Reading an antibody interface with a SnoaL-like protein, swap by swap

The target is a SnoaL-like domain-containing protein from Streptosporangiales: MTSLNFSRLHPALDRQLAALAARDLDGLLANYSPDAVVVRFDRTADGEAEIREMFADYMALEPELVELVHYAETDDVIFYRAVMSLAGTAYCTLGTLVLREGRIWRQTAAVETG

The starting binder is an antibody Fv: VH: QVQLQESGPGLVKPSETLSLTCTVSGFSITRYWIHWVRQAPGKGLEWLGVIETGGRTNYNTPFTSRLTISVDTSKNQFSLKLSSVTAADTAVYYCARWDFSKLDHWGQGTLVTVSS VL: EIVLTQSPDFQSVTPKEKVTITCRASQSVSLFLHWYQQKPDQSPKLLIKHASVLASGIPSRFSGSGSGTDFTLTINSLEAEDAATYYCQQGYSQLITFGQGTKLEIK

Folding the sequences together gives this model.
């Protein structure tokens, strides 16, 4: 069982999942450092404005967590593989969150497509 | 503000090499993939290829032997070279920025005519 | 290669009419189907992303639907400035492709 009880996940990941579920873009951005960088294979978002634009596009796909497949953490690094529903279609996603002072400072993300 | 602008010679002789540049501003050239697309007069859009942020390229199959796409980060420029051109290569050439499966910003295009 | 086939190739339309354009993919492209508008002598402009999401600044008279292989672009009340050629594009494969285009003209 991959329980989504926030007491079992790093608080930073819990906040991310809650903001995504609520479609709360402002709440999502509050989890990031002002100088955060998000890296995908095809795009890098640097700082609040670019990260906001990236996640506004993502949120338009109505993302929902279906299953947390793999999960590892330290105090300041979170590594996950998850199945996400995007507009009703399931996708495997992979990502790392690196934290600084409780906020996301660096992040990688990938969506695996066929 | 995101901008892409193509430039190059408007006229190229048959059998020679077509050479274009795409100058970008409003985003970092190292953070996005760039695609090249062309459109022959009165025809539809034809994808040519892509250059990834690490410099890897993928070309549409008909062009693999003639097409080179490259990047010069010091000049904020992408380049396209198409060798051994014929009249069939007459087209408007576009560069466009990739974002998660789609081309979100396009240059204005530059017409290249292949004529003797 | 994923082939995208649009219908119709051409349509002459009257302002305020509802217009429907279709795009059929030769295999599933999931939601990675996008629509572009190209006005005469202009570059293409992203109109609808991910089958159904309006791009920034696009009027609400435009809408999109579909997933998998069958997609539809709808203009609910056509305006004169909507005279253009419309293209679908799939980004499911790393070798992207475009539909052949649908030209709309005003009567």
């Amino acid at each position: 069982m991959t329980s989504l009880n926030f007491s079992r996940l790093h608080p930073a990941l819990d906040r991310q999942l809650a903001a995504l579920a609520a479609r709360d873009l402002d709440g999502l951005l509050a989890n990031y450092s002002p100088d955060a960088v998000v890296v995908r294979f095809d795009r890098t978002a640097d700082g609040e404005a670019e990260i906001r634009e990236m996640f506004a596009d993502y949120m338009a796909l109505e993302p929902e967590l279906v299953e947390l497949v793999h999960y590892a953490e330290t105090d300041d690094v979170i590594f996950y593989r998850a199945v996400m529903s995007l507009a009703g279609t399931a996708y495997c996603t992979l990502g790392t969150l690196v934290l600084r002072e409780g906020r996301i400072w660096r992040q990688t993300a990938a969506v695996e497509t066929g | 503000q995101v901008q892409l602008q193509e430039s190059g010679p408007g006229l190229v002789k048959p059998s020679e090499t077509l050479s274009l540049t795409c100058t970008v501003s409003g985003f970092s050239i190292t953070r996005y993939w760039i695609h090249w697309v062309r459109q022959a007069p009165g025809k539809g859009l034809e994808w040519l290829g892509v250059i990834e942020t690490g410099g890897r390229t993928n070309y549409n199959t008909p062009f693999t032997s003639r097409l080179t796409i490259s990047v010069d980060t010091s000049k904020n420029q992408f380049s396209l070279k198409l060798s051994s051109v014929t009249a069939a290569d007459t087209a408007v050439y576009y560069c466009a920025r990739w974002d998660f499966s789609k081309l979100d910003h396009w240059g204005q295009g530059t017409l290249v005519t292949v004529s003797s | 290669e994923i082939v995208l086939t649009q219908s119709p190739d051409f349509q002459s339309v009257t302002p305020k009419e509802k217009v429907t354009i279709t795009c059929r993919a030769s295999q599933s492209v999931s939601l990675f189907l996008h629509w572009y508008q190209q006005k005469p002598d202009q570059s293409p402009k992203l109109l609808i992303k991910h089958a159904s999401v309006l791009a920034s600044g696009i009027p609400s008279r435009f809408s999109g639907s579909g997933s998998g292989t069958d997609f539809t672009l709808t203009i609910n009340s056509l305006e004169a400035e909507d005279a253009a050629t419309y293209y679908c594009q799939q980004g499911y494969s790393q070798l992207i492709t475009f539909g052949q285009g649908t030209k709309l003209e005003i009567k």

The site has a charged side, where target R40, F41, D42, R43 and T44 meet the heavy chain, and a more hydrophobic side, where target A60, L61, L86, A87 and Y91 meet the light chain. Numbering is sequential along each chain and follows no antibody scheme. All structures and binding changes here are computed, and none has been checked by experiment. Each step is compared with the working design, the best one so far.

1. What does heavy-chain R31Y+W33H do in CDR-H1? Prediction: binding is far weaker, and the pair is dropped. Heavy-chain R31 forms salt bridges with target D46 and E50, while heavy-chain W33 lies against target F41 and D42. The variant cannot be placed reliably on the target, so its contacts cannot show which swap is responsible.

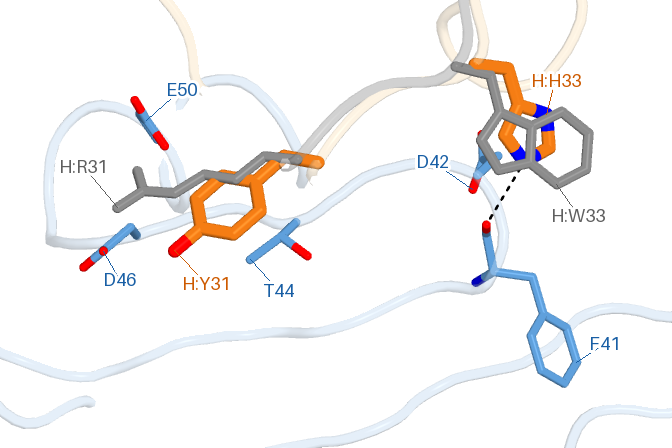
Heavy-chain R31Y+W33H near target F41, D42, D46 and E50, with old side chains gray, new ones orange and target residues blue. In every panel, a dashed line is a polar contact in that particular model; the text counts only contacts that most of the models share.

2. How does heavy-chain R31H fare alone? Prediction: it is expected to enhance affinity, and it enters the working design. Histidine gives up the salt bridges to target D46 and E50, keeps the backbone pairing with target T44, and adds a side-chain hydrogen bond to that residue's backbone. A compact polar group may suit this strand better than a flexible arginine, whose salt bridges must compete with water.

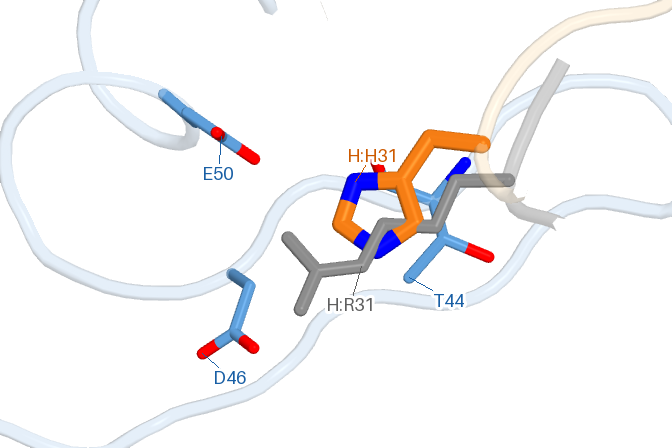
Heavy-chain R31H beside target T44, D46 and E50.

3. What follows when heavy-chain F100Y adds a hydroxyl in CDR-H3? Prediction: affinity is lower, so phenylalanine stays. Both residues rest against target V111 and hydrogen-bond through their backbone to target D42. The contacts do not explain the loss, though the hydroxyl may be shedding water without finding a partner.

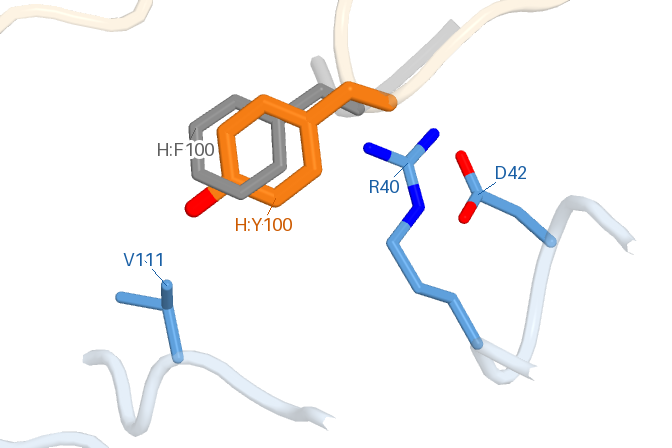
Heavy-chain F100Y with target R40, D42 and V111.

4. What about heavy-chain W33H + light-chain L31I, in CDR-H1 and CDR-L1? Prediction: the pair impairs binding and is set aside. Histidine keeps the hydrogen bond to the target F41 backbone but loses tryptophan's packing against that residue. Isoleucine leans on target Y91, where leucine touched target A87 and T89. Elsewhere, heavy-chain W98 loses its packing with target D42, and heavy-chain R97 gains a salt bridge to target E53. The smaller ring is a plausible cause, but it is not tested alone.

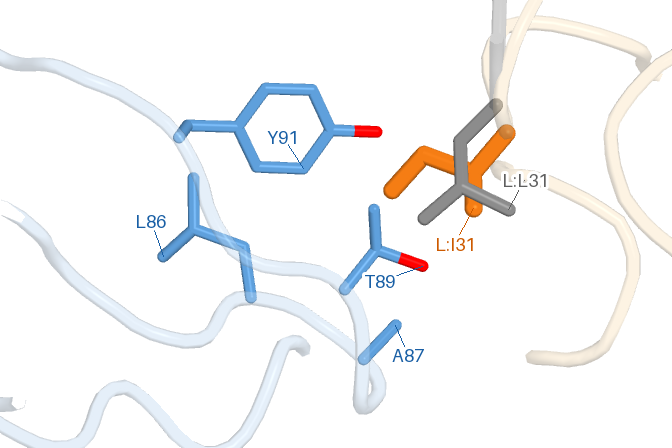
Light-chain L31I among target L86, A87, T89 and Y91.

5. Does heavy-chain Y32H + light-chain L31F shift the balance? Prediction: binding is about the same, and neither swap is kept. In CDR-H1, histidine still touches target R43 but lacks tyrosine's hydrogen bond to it. Phenylalanine spreads across target L61, L86, A87 and Y91, while the backbone hydrogen bond to Y91 goes. Gains and losses may cancel, or all may be small.

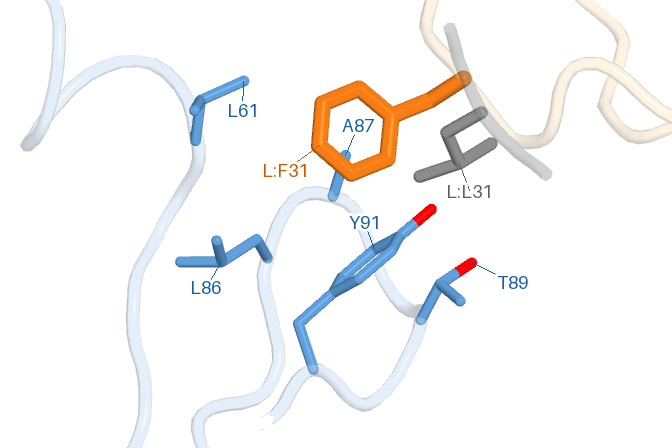
Light-chain L31F with target L61, L86, A87 and Y91.

6. What comes of light-chain F32I+K49L, in CDR-L1 and the framework? Prediction: affinity hardly moves, so the working design stands. Isoleucine holds on to target Y91 but not T113, and leucine trades a salt bridge with target D57 for a glancing contact with target L61. New packing may compensate: heavy-chain F100 reaches target Y91, and light-chain L31 and H50 reach target G88 and A87, respectively.

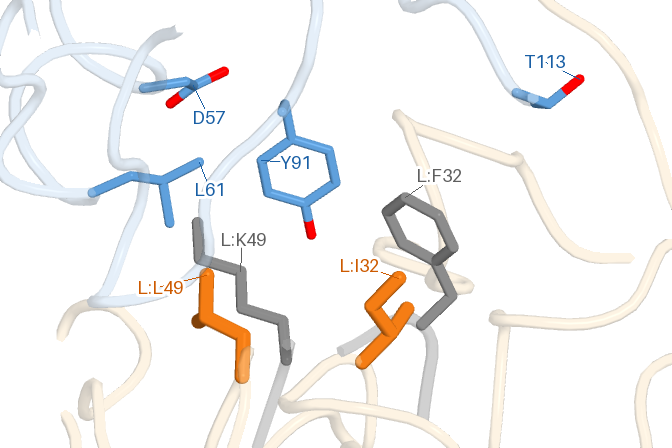
Light-chain F32I+K49L near target D57, L61, Y91 and T113.

7. How does the interface respond to heavy-chain D99F + light-chain K49N? Prediction: affinity is far lower, and both swaps are discarded. Heavy-chain D99 in CDR-H3 pairs with target R40 and R43, and light-chain K49 with target D57. No dependable bound structure emerges for the variant. Since losing the lysine is tolerated in step 6, replacing the aspartate with a bulky, uncharged ring is the likelier cause.

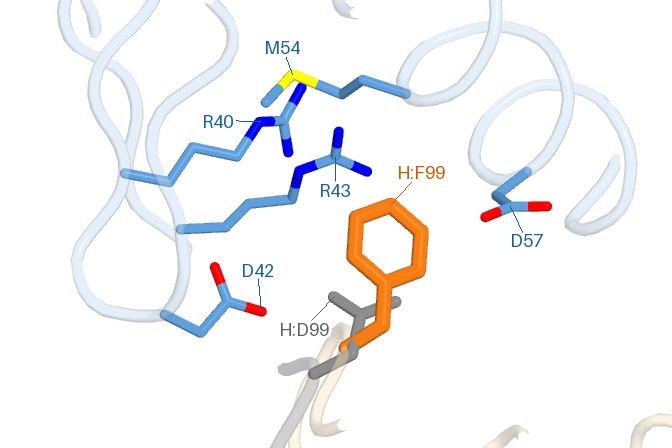
Heavy-chain D99F with target R40, D42, R43 and D57.

8. What happens with arginines, as in heavy-chain Y32R + light-chain L31R? Prediction: binding is essentially unchanged, and the pair is not adopted. Heavy-chain R32 still lies against target R43, but loses the hydrogen bond and brings like charges together. Light-chain R31 hydrogen-bonds to target T89 and the A87 backbone, replacing a backbone bond to target Y91. These new bonds may offset the costs, which include the salt bridge from light-chain K49 to target D57.

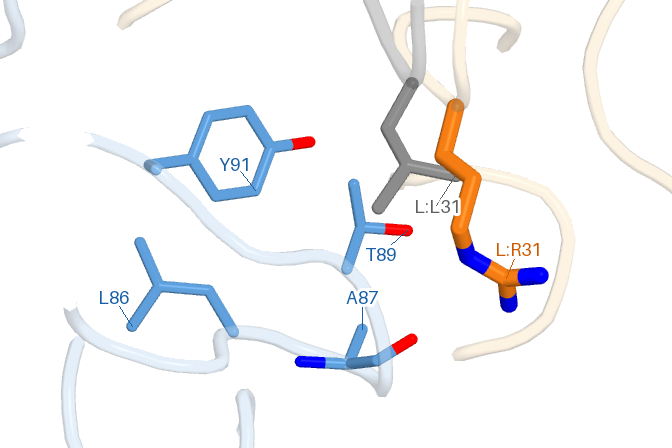
Light-chain L31R beside target L86, A87, T89 and Y91.

9. What does removing a hydroxyl through heavy-chain Y32F do? Prediction: affinity stays level, and tyrosine remains. The hydrogen bond to target R43 disappears while the ring stays against that arginine. This isolated swap suggests that the bond adds little, perhaps because water serves equally well as a partner.

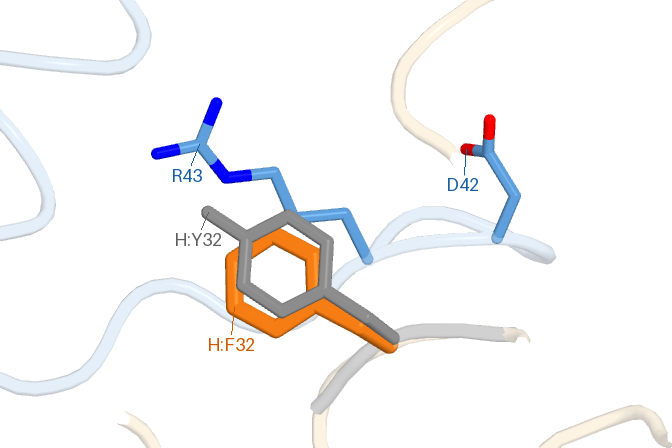
Heavy-chain Y32F next to target D42 and R43.

10. Where does heavy-chain F100N+K102L in CDR-H3 lead? Prediction: it greatly impairs binding and is rejected. Heavy-chain F100 sits against target V111, whereas heavy-chain K102 only grazes target D57 in the working design. The variant's position on the target is uncertain. Losing the large hydrophobic ring seems the more probable cause, although the swaps are not separated.

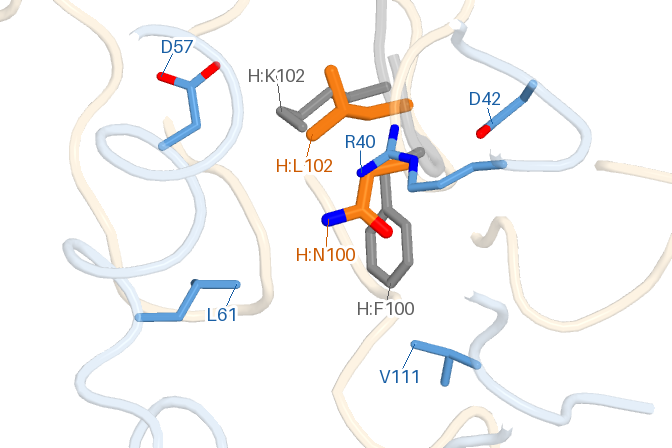
Heavy-chain F100N+K102L with target D42, D57, L61 and V111.

11. What is the effect of light-chain S30E+V53I, in CDR-L1 and CDR-L2? Prediction: binding is stronger, and both swaps join the working design. Glutamate hydrogen-bonds to target Y91 as serine does, and its longer side chain also lies against that residue. Isoleucine settles onto target A60 and L61, which valine scarcely reaches, and light-chain L31 picks up target L86. Closer packing probably helps, but neither swap can take sole credit.

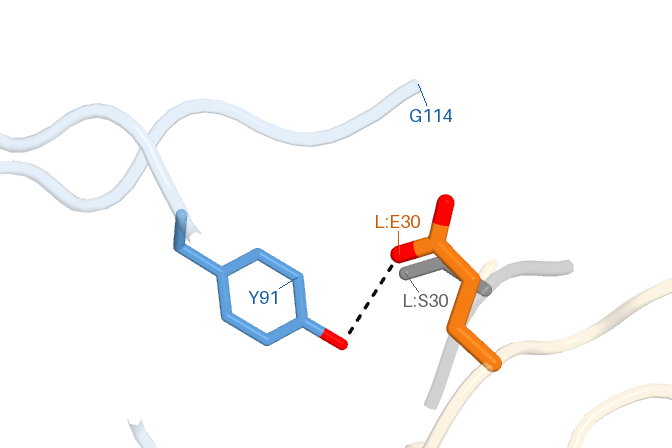
Light-chain S30E near target Y91 and G114.

12. Do the larger rings of heavy-chain Y32W+F100W make a difference? Prediction: affinity is much the same, so neither is retained. Heavy-chain W32 touches target R43 without the hydrogen bond. Heavy-chain W100 reproduces phenylalanine's backbone bond to target D42 and its packing, which now covers target L61 as well as V111. The added bulk finds no new partner.

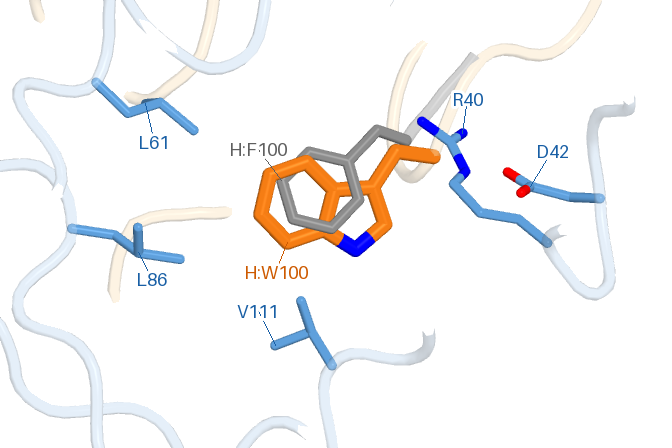
Heavy-chain F100W among target D42, L61, L86 and V111.

13. How does heavy-chain H31N + light-chain L31W compare? Prediction: binding is comparable, and the working design carries on. Asparagine keeps the backbone pairing with target T44 but not histidine's side-chain bond. Tryptophan adds packing with target L61 and A87, and hydrogen bonds to target Y91 and the L86 backbone. However, heavy-chain W98 loses its bond to target D42, and heavy-chain F100 leaves target L61 and V111. One loop may be gaining at another's expense.

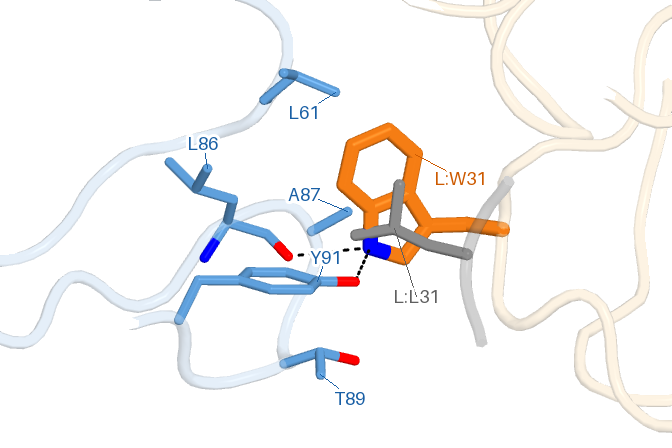
Light-chain L31W with target L61, L86, A87 and Y91.

14. What if heavy-chain F100L replaces the ring with a branched side chain? Prediction: the swap is expected to reduce affinity and is dropped. The backbone bond to target D42 survives, but the packing against target L61 and V111 is gone. Being hydrophobic is apparently not enough here, since the side chain also needs reach.

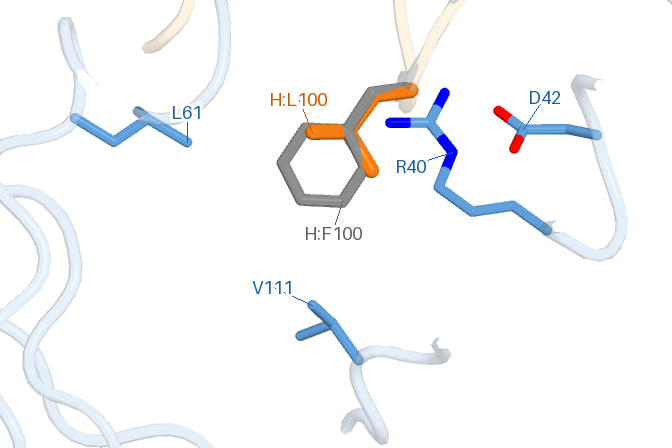
Heavy-chain F100L beside target D42, L61 and V111.

15. What results from heavy-chain H31L + light-chain F32Q? Prediction: binding is much weaker, and the pair is left behind. Leucine cannot make histidine's side-chain hydrogen bond to target T44, and glutamine removes the ring that lies on target Y91 and T113. Either loss could matter, and the modelled complex is too uncertain to distinguish them.

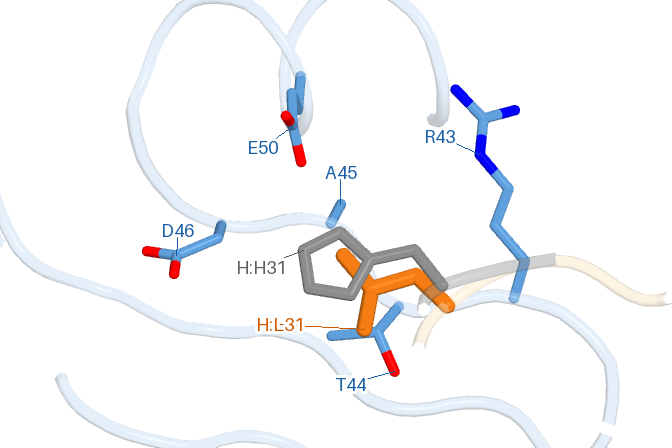
Heavy-chain H31L, laid onto the earlier design's pose, near target R43, T44 and D46.

16. Which way does heavy-chain H31Y + light-chain I53H go? Prediction: affinity is lower, so the working design holds. Tyrosine exchanges the side-chain bond to target T44 for a bond and packing with target D46. Light-chain H53 bonds to the target A60 backbone but loses target L61. Heavy-chain F100 also loses that leucine, and heavy-chain W98 its bond to target D42. The new polar contacts seem not to repay these losses.

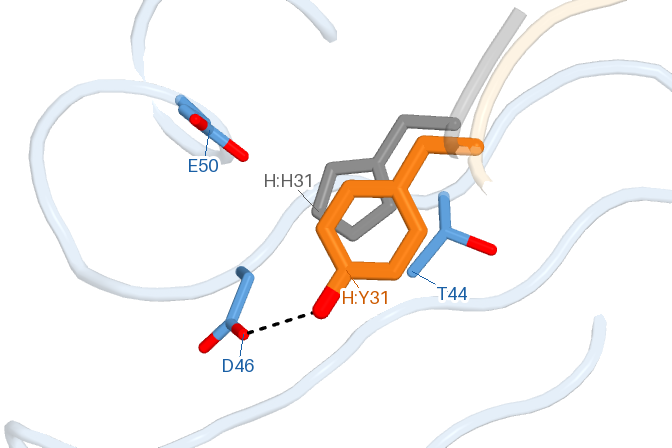
Heavy-chain H31Y with target T44, D46 and E50.

17. What does heavy-chain W98Y change in CDR-H3? Prediction: binding is about equal, and tryptophan stays. Tyrosine preserves the packing against target D42 but not the hydrogen bond. That bond therefore looks dispensable, making it a less likely explanation for step 16.

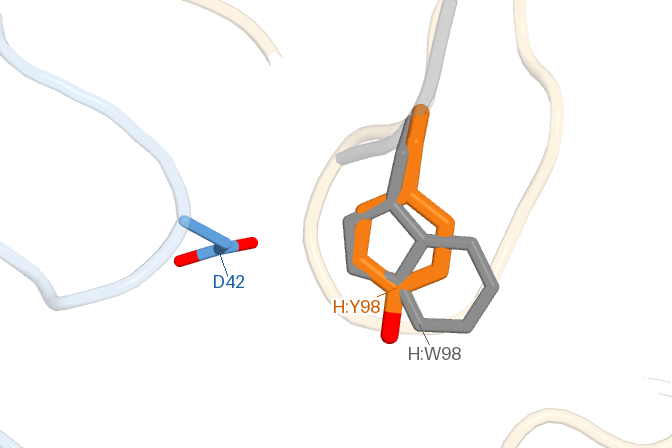
Heavy-chain W98Y next to target D42.

18. How does light-chain L31I+Y92K, in CDR-L1 and CDR-L3, turn out? Prediction: the pair improves binding, and both swaps are kept. Isoleucine adds target A87 to leucine's contacts with target L86 and Y91. Light-chain Y92 only brushes target G114, and the lysine has no lasting partner. The extra packing may help, though an indirect effect of the lysine cannot be excluded. The same isoleucine appears in step 4, which points further suspicion at heavy-chain W33H there.

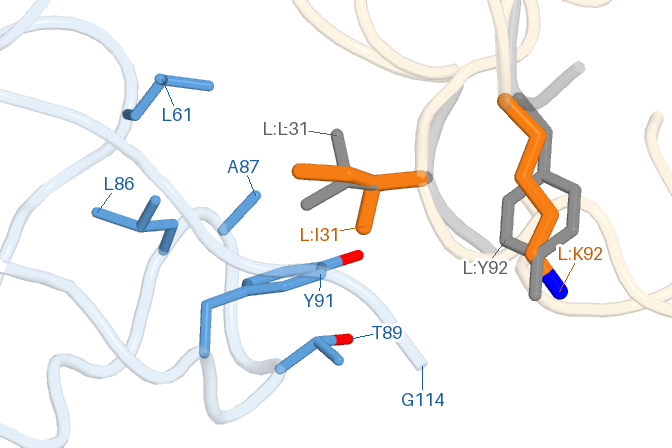
Light-chain L31I+Y92K with target L86, A87, Y91 and G114.

The best design combines heavy-chain R31H with light-chain S30E+L31I+V53I+Y92K, and its predicted binding is far stronger than that of the starting antibody.

Its sequence is: VH: QVQLQESGPGLVKPSETLSLTCTVSGFSITHYWIHWVRQAPGKGLEWLGVIETGGRTNYNTPFTSRLTISVDTSKNQFSLKLSSVTAADTAVYYCARWDFSKLDHWGQGTLVTVSS VL: EIVLTQSPDFQSVTPKEKVTITCRASQSVEIFLHWYQQKPDQSPKLLIKHASILASGIPSRFSGSGSGTDFTLTINSLEAEDAATYYCQQGKSQLITFGQGTKLEIK

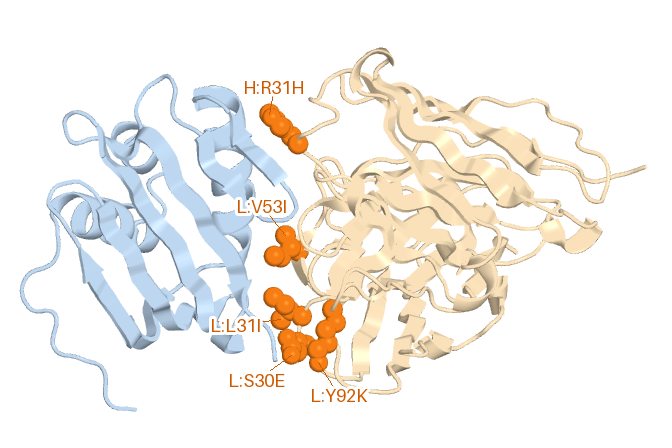
The whole final complex, with the target pale blue, the binder pale orange and side chains that differ from the start as orange spheres.

On the charged side of this target, the predictions favor an acidic heavy-chain D99 facing target R40 and R43, and a broad heavy-chain W33 over target F41 and D42, although both lessons come from paired swaps. At heavy-chain position 31 they prefer histidine, bonded to the target T44 backbone, over arginine. Heavy-chain position 100 calls for a large hydrophobic ring spanning target L61 and V111. Heavy-chain positions 32 and 98 can give up their hydrogen bonds when packing remains.

On the hydrophobic side, the predictions favor isoleucines at light-chain positions 31 and 53, covering target L86, A87, A60 and L61, with light-chain E30 and F32 against target Y91. They argue against tyrosine or a smaller residue at heavy-chain position 100 and, less certainly, against shrinking heavy-chain W33 or removing the charge of heavy-chain D99. Extra bulk or hydrogen bonds bring no predicted gain when they come with a loss of CDR-H3 packing.